# Minibinder mutations against a KSB1 histidine kinase domain

The target was the signal transduction histidine kinase dimerisation/phosphoacceptor domain-containing protein from unclassified candidate division KSB1, possibly a single domain of it.

Target sequence: MKNGWDKPMNEKELKNSIEIFAHKIKNPVHSAIINLDVLKMKLQKQKVDQKMLKHVEIAVAEVERINRIVQSYFDYLNLTDKERSKKKLDKLLS

Starting binder: MKEKGKEILKEILKALRRAYFAVTSLSRKLGKDFKYEPAVENVRDLYEDLIEIMKEFSKKFGEEFDDDDLKYYFEKAMKYLEEEEEDLKKS

Co-folded model of the target and the binder:
Amino acid sequence: MKNGWDKPMNEKELKNSIEIFAHKIKNPVHSAIINLDVLKMKLQKQKVDQKMLKHVEIAVAEVERINRIVQSYFDYLNLTDKERSKKKLDKLLS
Amino acid sequence: MKEKGKEILKEILKALRRAYFAVTSLSRKLGKDFKYEPAVENVRDLYEDLIEIMKEFSKKFGEEFDDDDLKYYFEKAMKYLEEEEEDLKKS
Repeated sequence: MKNGWDKPMNEKELKNSIEIFAHKIKNPVHSAIINLDVLKMKLQKQKVDQKMLKHVEIAVAEVERINRIVQSYFDYLNLTDKERSKKKLDKLLS
Repeated sequence: MKEKGKEILKEILKALRRAYFAVTSLSRKLGKDFKYEPAVENVRDLYEDLIEIMKEFSKKFGEEFDDDDLKYYFEKAMKYLEEEEEDLKKS
């Protein structure tokens, strides 16, 4: 029996690290979305051209995507083994 | 499972880079009027926070996250922060 193989990373340590990561970014992501929404309102009142508004909309969409990815992965780590099927993880990443 | 975790981190870095690019592009077009706009500062702070978290994460799982892709995205993110900081000093 080969006992010298490198062992997989400790799943408990990985889960804890991801949970810490998710919690650390939750408030900054939320704050960024709020401030981007405020900026969008300011630019709309100034009637700037649509290209400038599109940049704000892209920034909002990408920050919201970060939030969705993090939340989906956090939810995945809390699912039962049956719910952790490859299909569910792949859907969360889409 | 660990490969999926690396994929998720990589996707987060991609989304953050796109958000940062969009905000800095807007800031450049608006110039002095929006040089210190709170939303621009907030997205930059988010980017810096995520980079620091990724550094802590990489230290803890260095060998398991010694993936060339993660290293590439991390180095690219640091380069963007340095370039953006230099551009602001020139304004």

All structures here, and all gains, losses and neutral effects, were computational estimates rather than measurements.

## The first two helices and their adjoining loops

Predicted affinity for the Leu26Tyr + Asn42Gln variant went down relative to the starting binder, the first parent. Leu26, in helix 1, had rested against target Met52, His55 and Val56. Asn42, in helix 2, had hydrogen-bonded to target Asn35 and the backbone of Ala32. The variant could not be placed reliably on the target. A bulky ring might have crowded the first site, or a longer amide overshot its partners at the second.

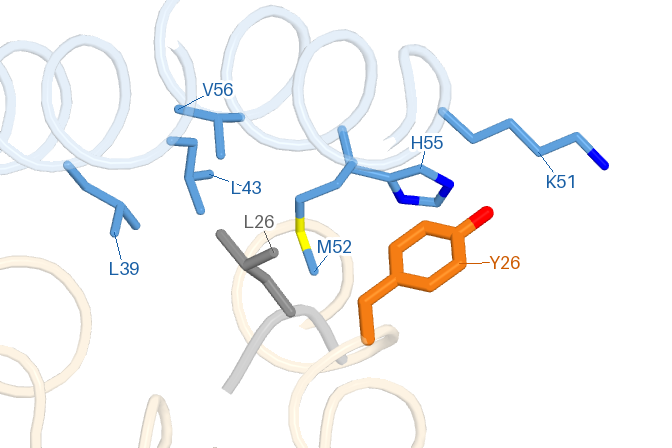
Leu26Tyr near target Met52, His55 and Val56, with the old side chain gray, the new one orange and target residues blue. In every panel, a dashed line is a polar contact in that particular model; the text counts only contacts that most of the models share.

With Ala15Phe + Val43Ala, the modelled association seemed to deteriorate. Ala15, in helix 1, had sat against target Arg65 and Ile66, while Val43, in helix 2, had touched target Leu36. No dependable complex emerged. Crowding by phenylalanine and loss of hydrophobic contact at position 43 were both plausible causes.

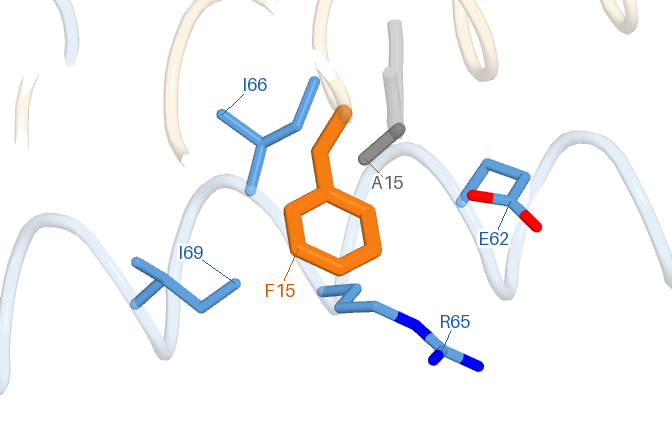
Ala15Phe with target Glu62, Arg65, Ile66 and Ile69.

Under Ala22Val + Phe34Met, computed affinity moved downward. Ala22, in helix 1, had nestled against target Ile58 and Ala59, and Phe34, in the following loop, had covered target Leu39 and Leu43. The binding mode became uncertain. Valine adds branching close to the backbone and methionine trades a rigid ring for a flexible chain, so either could have spoiled the fit.

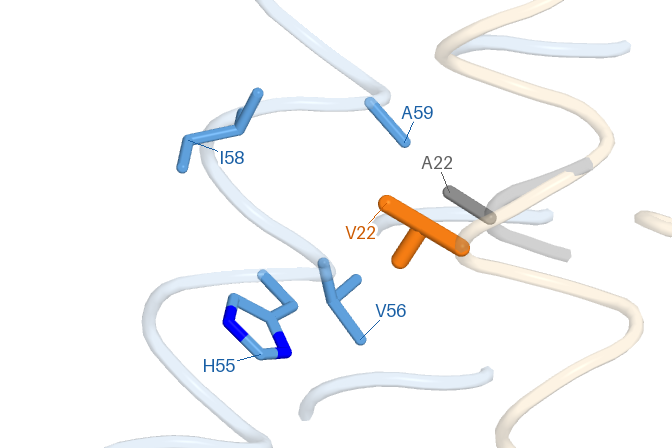
Ala22Val with target His55, Val56, Ile58 and Ala59.

Predicted affinity for Glu11Pro + Ala22Val fell, again without a trustworthy placement. Binder Glu11 had formed a salt bridge with target Arg65. Proline cannot supply that charge and tends to disrupt helices. Valine at 22 had now appeared in two weaker variants, which made it suspect, although it was never tested alone.

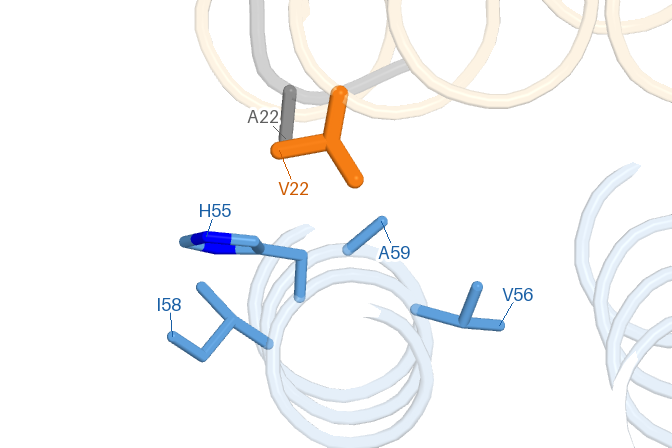
Ala22Val, from the pairing with Glu11Pro, beside target His55, Ile58 and Ala59.

With Met1Tyr + Leu26Arg, the predicted association appeared to weaken. The binder's terminal Met1 had touched target Glu11, and the variant's own contacts were too uncertain to read. Arginine would bring a charge to the largely nonpolar patch around target Met52 and Val56. Together with Leu26Tyr, this suggested that the patch suited leucine, though the accompanying mutations could have contributed.

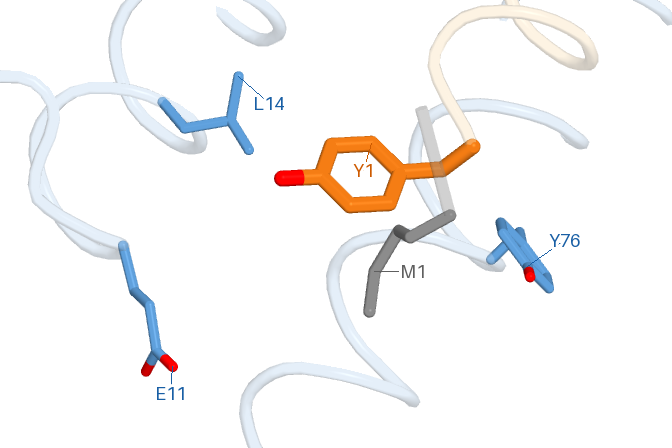
Met1Tyr with target Glu11, Leu14 and Tyr76.

## Helix 1 along target Tyr73, Val63 and Glu62

Under Ile8Thr + Ala19Met, computed affinity moved upward, and this variant became the parent. Ile8 had contacted target Tyr73, Leu89 and Leu93, and the smaller threonine kept only Tyr73. Meanwhile, the backbone of binder Met1 and Gly5 gained hydrogen bonds to that tyrosine. Ala19 had touched target Glu62, whereas methionine reached the nonpolar Ala59 and Val63. Binder Leu46 also picked up target Val63, while Lys29 lost target His55. Methionine may have filled spare hydrophobic space and threonine may have let the helix settle differently, but their contributions could not be separated.

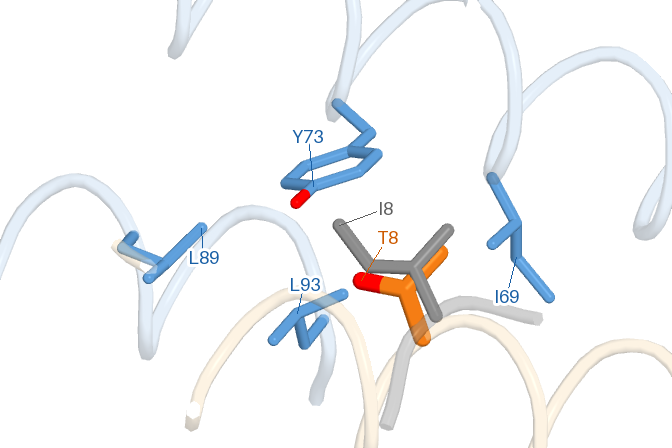
Ile8Thr with target Ile69, Tyr73, Leu89 and Leu93.

Predicted affinity for Arg18Tyr + Glu37Gln dropped sharply. In the parent, Arg18 had formed a salt bridge with target Glu62, despite lying near the like-charged Arg65. Glu37, in the loop before helix 2, had touched target Leu39 and paired with Lys42. The variant found no convincing placement, possibly because both replacements were neutral and could sustain neither bridge.

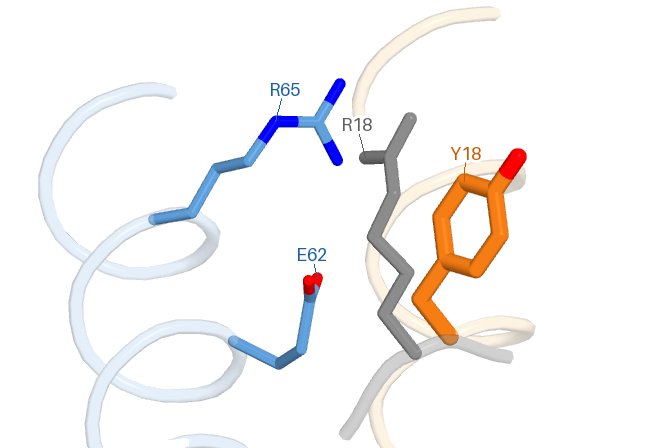
Arg18Tyr with target Glu62 and Arg65.

## Helix 3 and the contact faces of helices 1 and 2

With Glu63Ile, the modelled association seemed to worsen. This binder position, in helix 3, made no lasting contact with the target as either residue. The only addition was between binder Phe34 and target Gln46, so the contacts did not explain the decline.

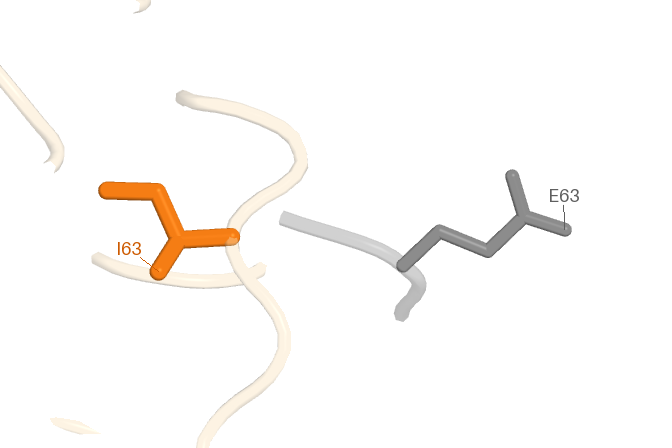
Glu63Ile, with the old binder superimposed on the new pose and no target residue near enough to draw.

Under Ala15Lys + Phe57Asp, predicted affinity moved lower. Ala15 had lain against target Ile66, while lysine touched Ile69 and put a positive charge near Arg65. Phe57, in helix 2, had covered target Ser17, Ile18 and Phe21, and aspartate engaged none of them. Binder Met19 and Leu26 rearranged their contacts, and the backbone hydrogen bonds to target Tyr73 disappeared. Charge repulsion and loss of the aromatic cover were both reasonable explanations.

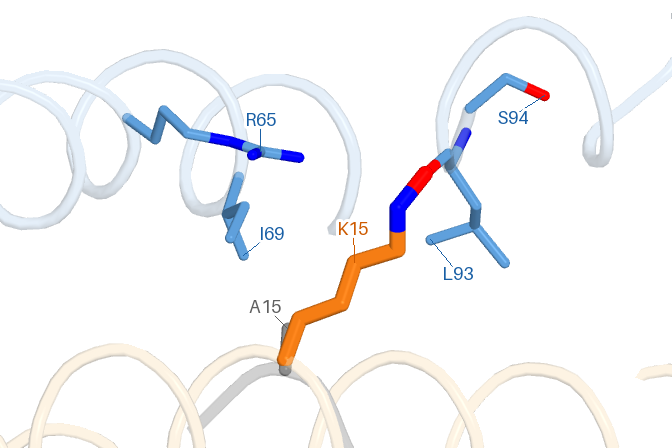
Ala15Lys near target Arg65 and Ile69, with the old binder superimposed on the new pose.

Predicted affinity for Ala39Thr fell steeply. Ala39, early in helix 2, had fitted against target Asn35, Leu36 and Leu39, and this lone mutation left no reliable bound structure. The helices probably approached too closely there to admit a branched, partly polar side chain.

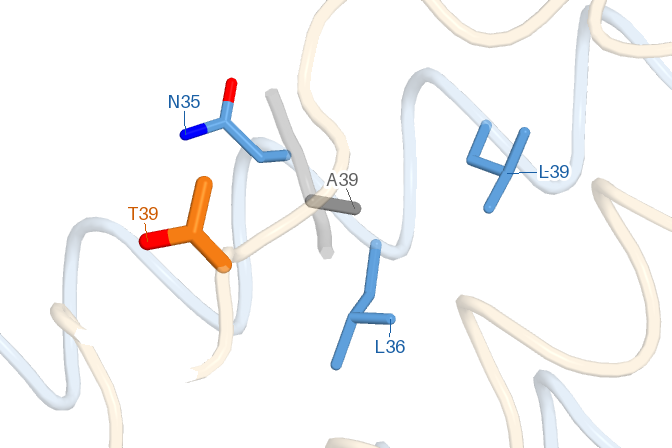
Ala39Thr with target Asn35, Leu36 and Leu39, the variant superimposed on the parent's pose.

## Around target Phe21 and Ile66

With Leu16Gln + Leu50Ile, the computed association seemed to improve greatly, and both mutations joined the parent. Leu16, in helix 1, had leaned on target Ile66, which glutamine only grazed. In helix 2, Leu50 had touched target Ile25, whereas isoleucine met Phe21 and Ile66. Binder Leu46 took up target Ile25, Ser25 gained target His55 and Asn42 gained target Ser31, while Met19 lost target Ala59. The pair appeared to reorganize the hydrophobic center, with position 50 taking over Ile66 from position 16. Neither mutation was tested separately.

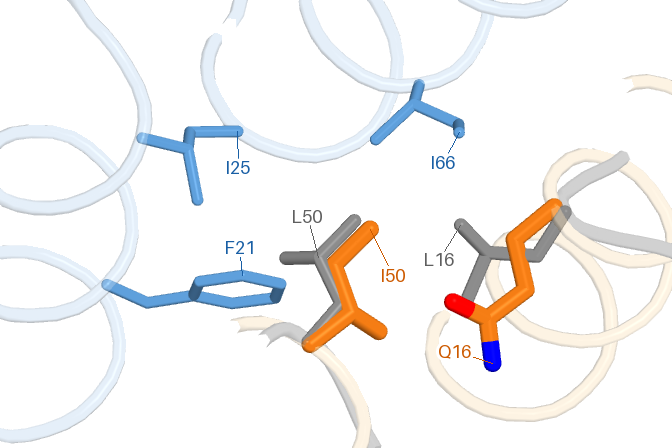
Leu50Ile and Leu16Gln with target Phe21, Ile25 and Ile66.

Under Met54Thr, modelled affinity moved downward. Neither side chain at this helix 2 position held a consistent contact with the target, leaving the result unexplained by the interface. Threonine's lower helix propensity might have mattered.

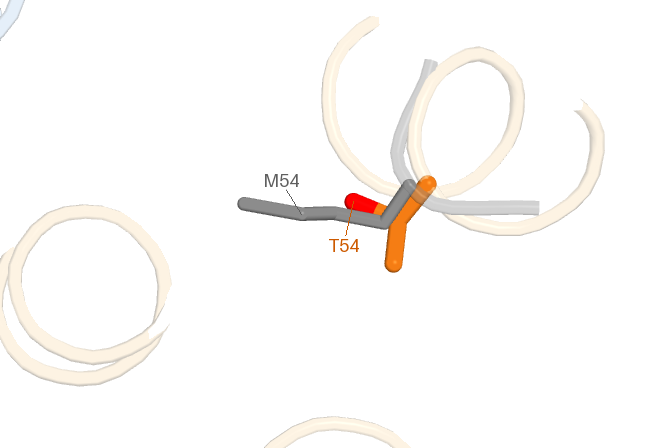
Met54Thr, with no target residue near enough to draw.

## The ends of the interface and its charged edge

Predicted affinity for Thr8Ser + Lys60Tyr went down. Thr8 had rested on target Tyr73, while serine only brushed Tyr73 and Ile69. Lys60, at the end of helix 2, had touched target Glu13 and hydrogen-bonded to Ser17. Tyrosine instead lay against target Asn10, Glu11 and Leu14. Binder Phe57 gained target Leu14, but Ile12 lost target Phe21 and Val70, and Ile53 lost target Lys24. The new peripheral contacts apparently failed to make up for a looser center.

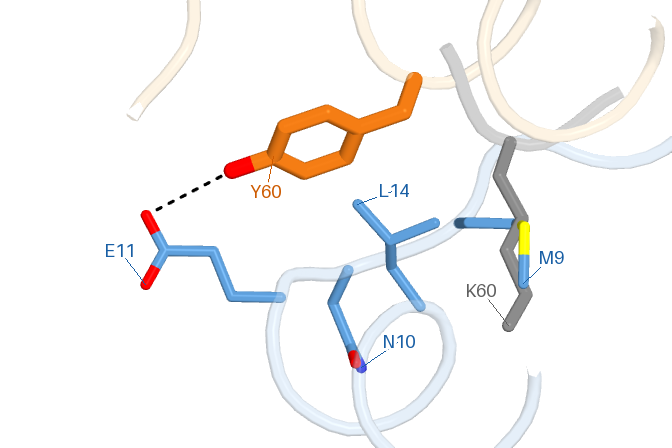
Lys60Tyr near target Asn10, Glu11 and Leu14, with the old binder superimposed on the new pose.

With Arg18Leu, the predicted association seemed to deteriorate severely. Leucine still touched target Glu62 but could not form the salt bridge. Relief from the nearby charge of target Arg65 did not compensate, nor did a new contact between binder Phe57 and target Phe21. This single mutation, in agreement with the Arg18Tyr pair, pointed to the charge pairing as arginine's main contribution.

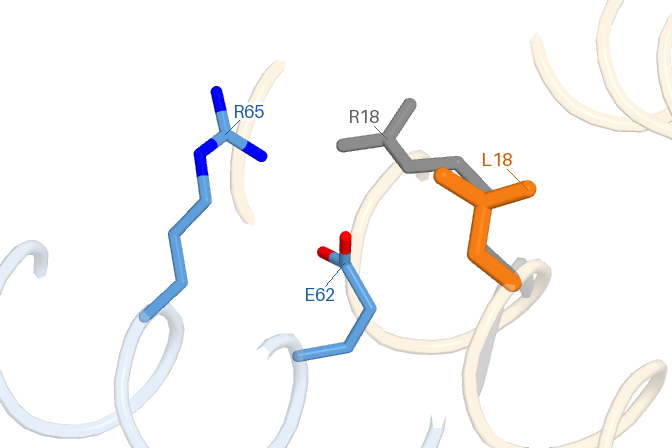
Arg18Leu with target Glu62 and Arg65.

## The binder's N-terminal region

Under Lys2Ser, computed affinity moved upward, and the mutation was carried into the parent. Lys2, just before helix 1, had no persistent partner on the target, and serine only skimmed target Tyr73. Binder Phe57 gained target Phe21, while Met1 lost target Glu11. These small shifts did not clearly account for the gain, especially as the same Phe57 contact had appeared with Arg18Leu.

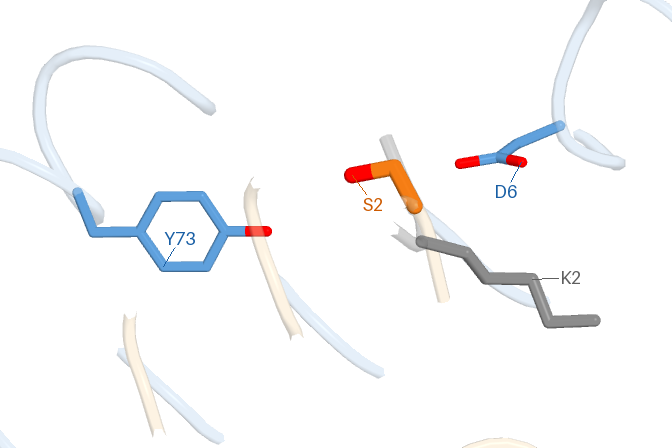
Lys2Ser with target Asp6 and Tyr73.

Predicted affinity for Gly5Ala + Glu7Ile stayed about the same, so the parent was kept. Alanine made fuller contact with target Tyr73 than glycine had, while position 7 stayed clear of the target as either residue. There seemed to be room for a methyl group at position 5, without an evident benefit.

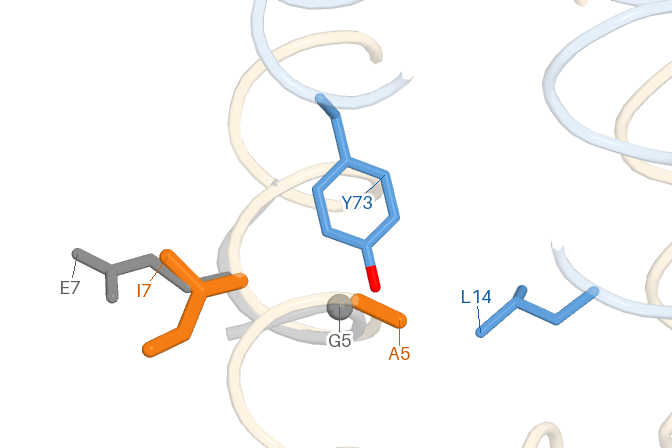
Gly5Ala and Glu7Ile with target Leu14 and Tyr73.

With Lys4Glu + Glu7Ile, the modelled association seemed to hold, and the parent again stayed. Lys4 had lain along target Tyr76 and Leu89, and glutamate kept only Tyr76. Ile7 still had no regular partner. Tolerance of a charge reversal suggested that this edge of helix 1 was fairly permissive.

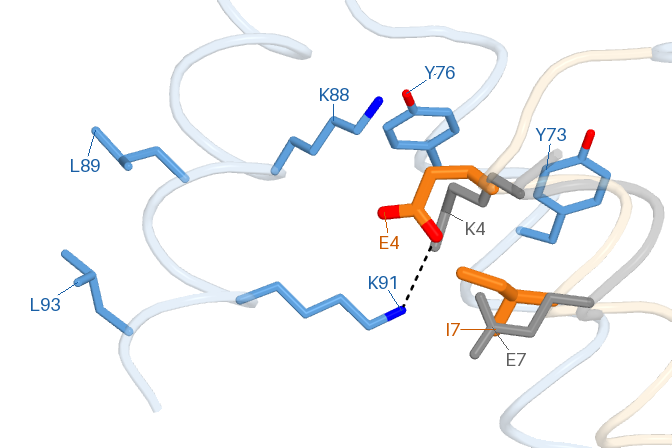
Lys4Glu and Glu7Ile with target Tyr73, Tyr76, Lys88 and Leu89.

## What this target wants from a binder

The best design carried Lys2Ser + Ile8Thr + Leu16Gln + Ala19Met + Leu50Ile. It was predicted to bind far better than the starting binder, with a confidently modelled interface.

Final binder: MSEKGKETLKEILKAQRRMYFAVTSLSRKLGKDFKYEPAVENVRDLYEDIIEIMKEFSKKFGEEFDDDDLKYYFEKAMKYLEEEEEDLKKS

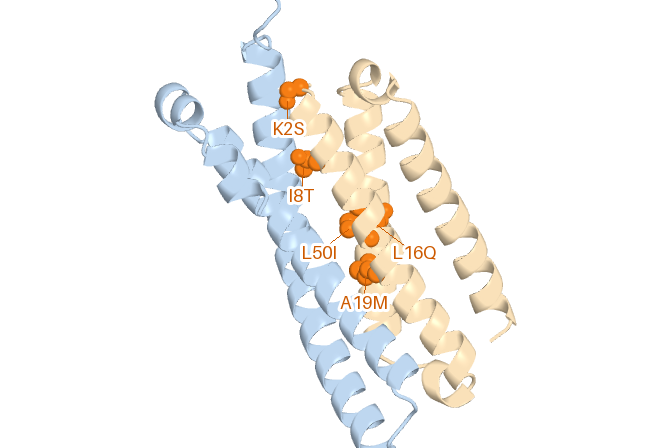
The whole final complex, with the target pale blue, the binder pale orange and side chains that differ from the start as orange spheres.

The predictions favored a hydrophobic center in which binder Ile12, Met19, Leu46, Ile50, Ile53 and Phe57 covered the target surface around Phe21, Ile25, Val63 and Ile66. Binder Leu26, Leu30 and Phe34 extended that cover to target Leu39, Leu43 and Met52. Threonine at 8, glutamine at 16 and serine at 2 accompanied the gains, though only the serine was tested alone.

The clearest predicted needs were a small side chain at binder position 39 and a positive charge at 18, facing target Glu62. Evidence from paired mutations also favored keeping alanine at 15 and 22, Glu11 opposite target Arg65, Glu37 opposite target Lys42, and the hydrogen-bonding Asn42 and Lys60.

The predictions argued against adding bulk at the close-fitting alanines 15, 22 and 39, removing salt bridges, or placing charges on hydrophobic patches. They also favored leaving binder Met54 and Glu63 alone, since even positions away from the target were not free to change.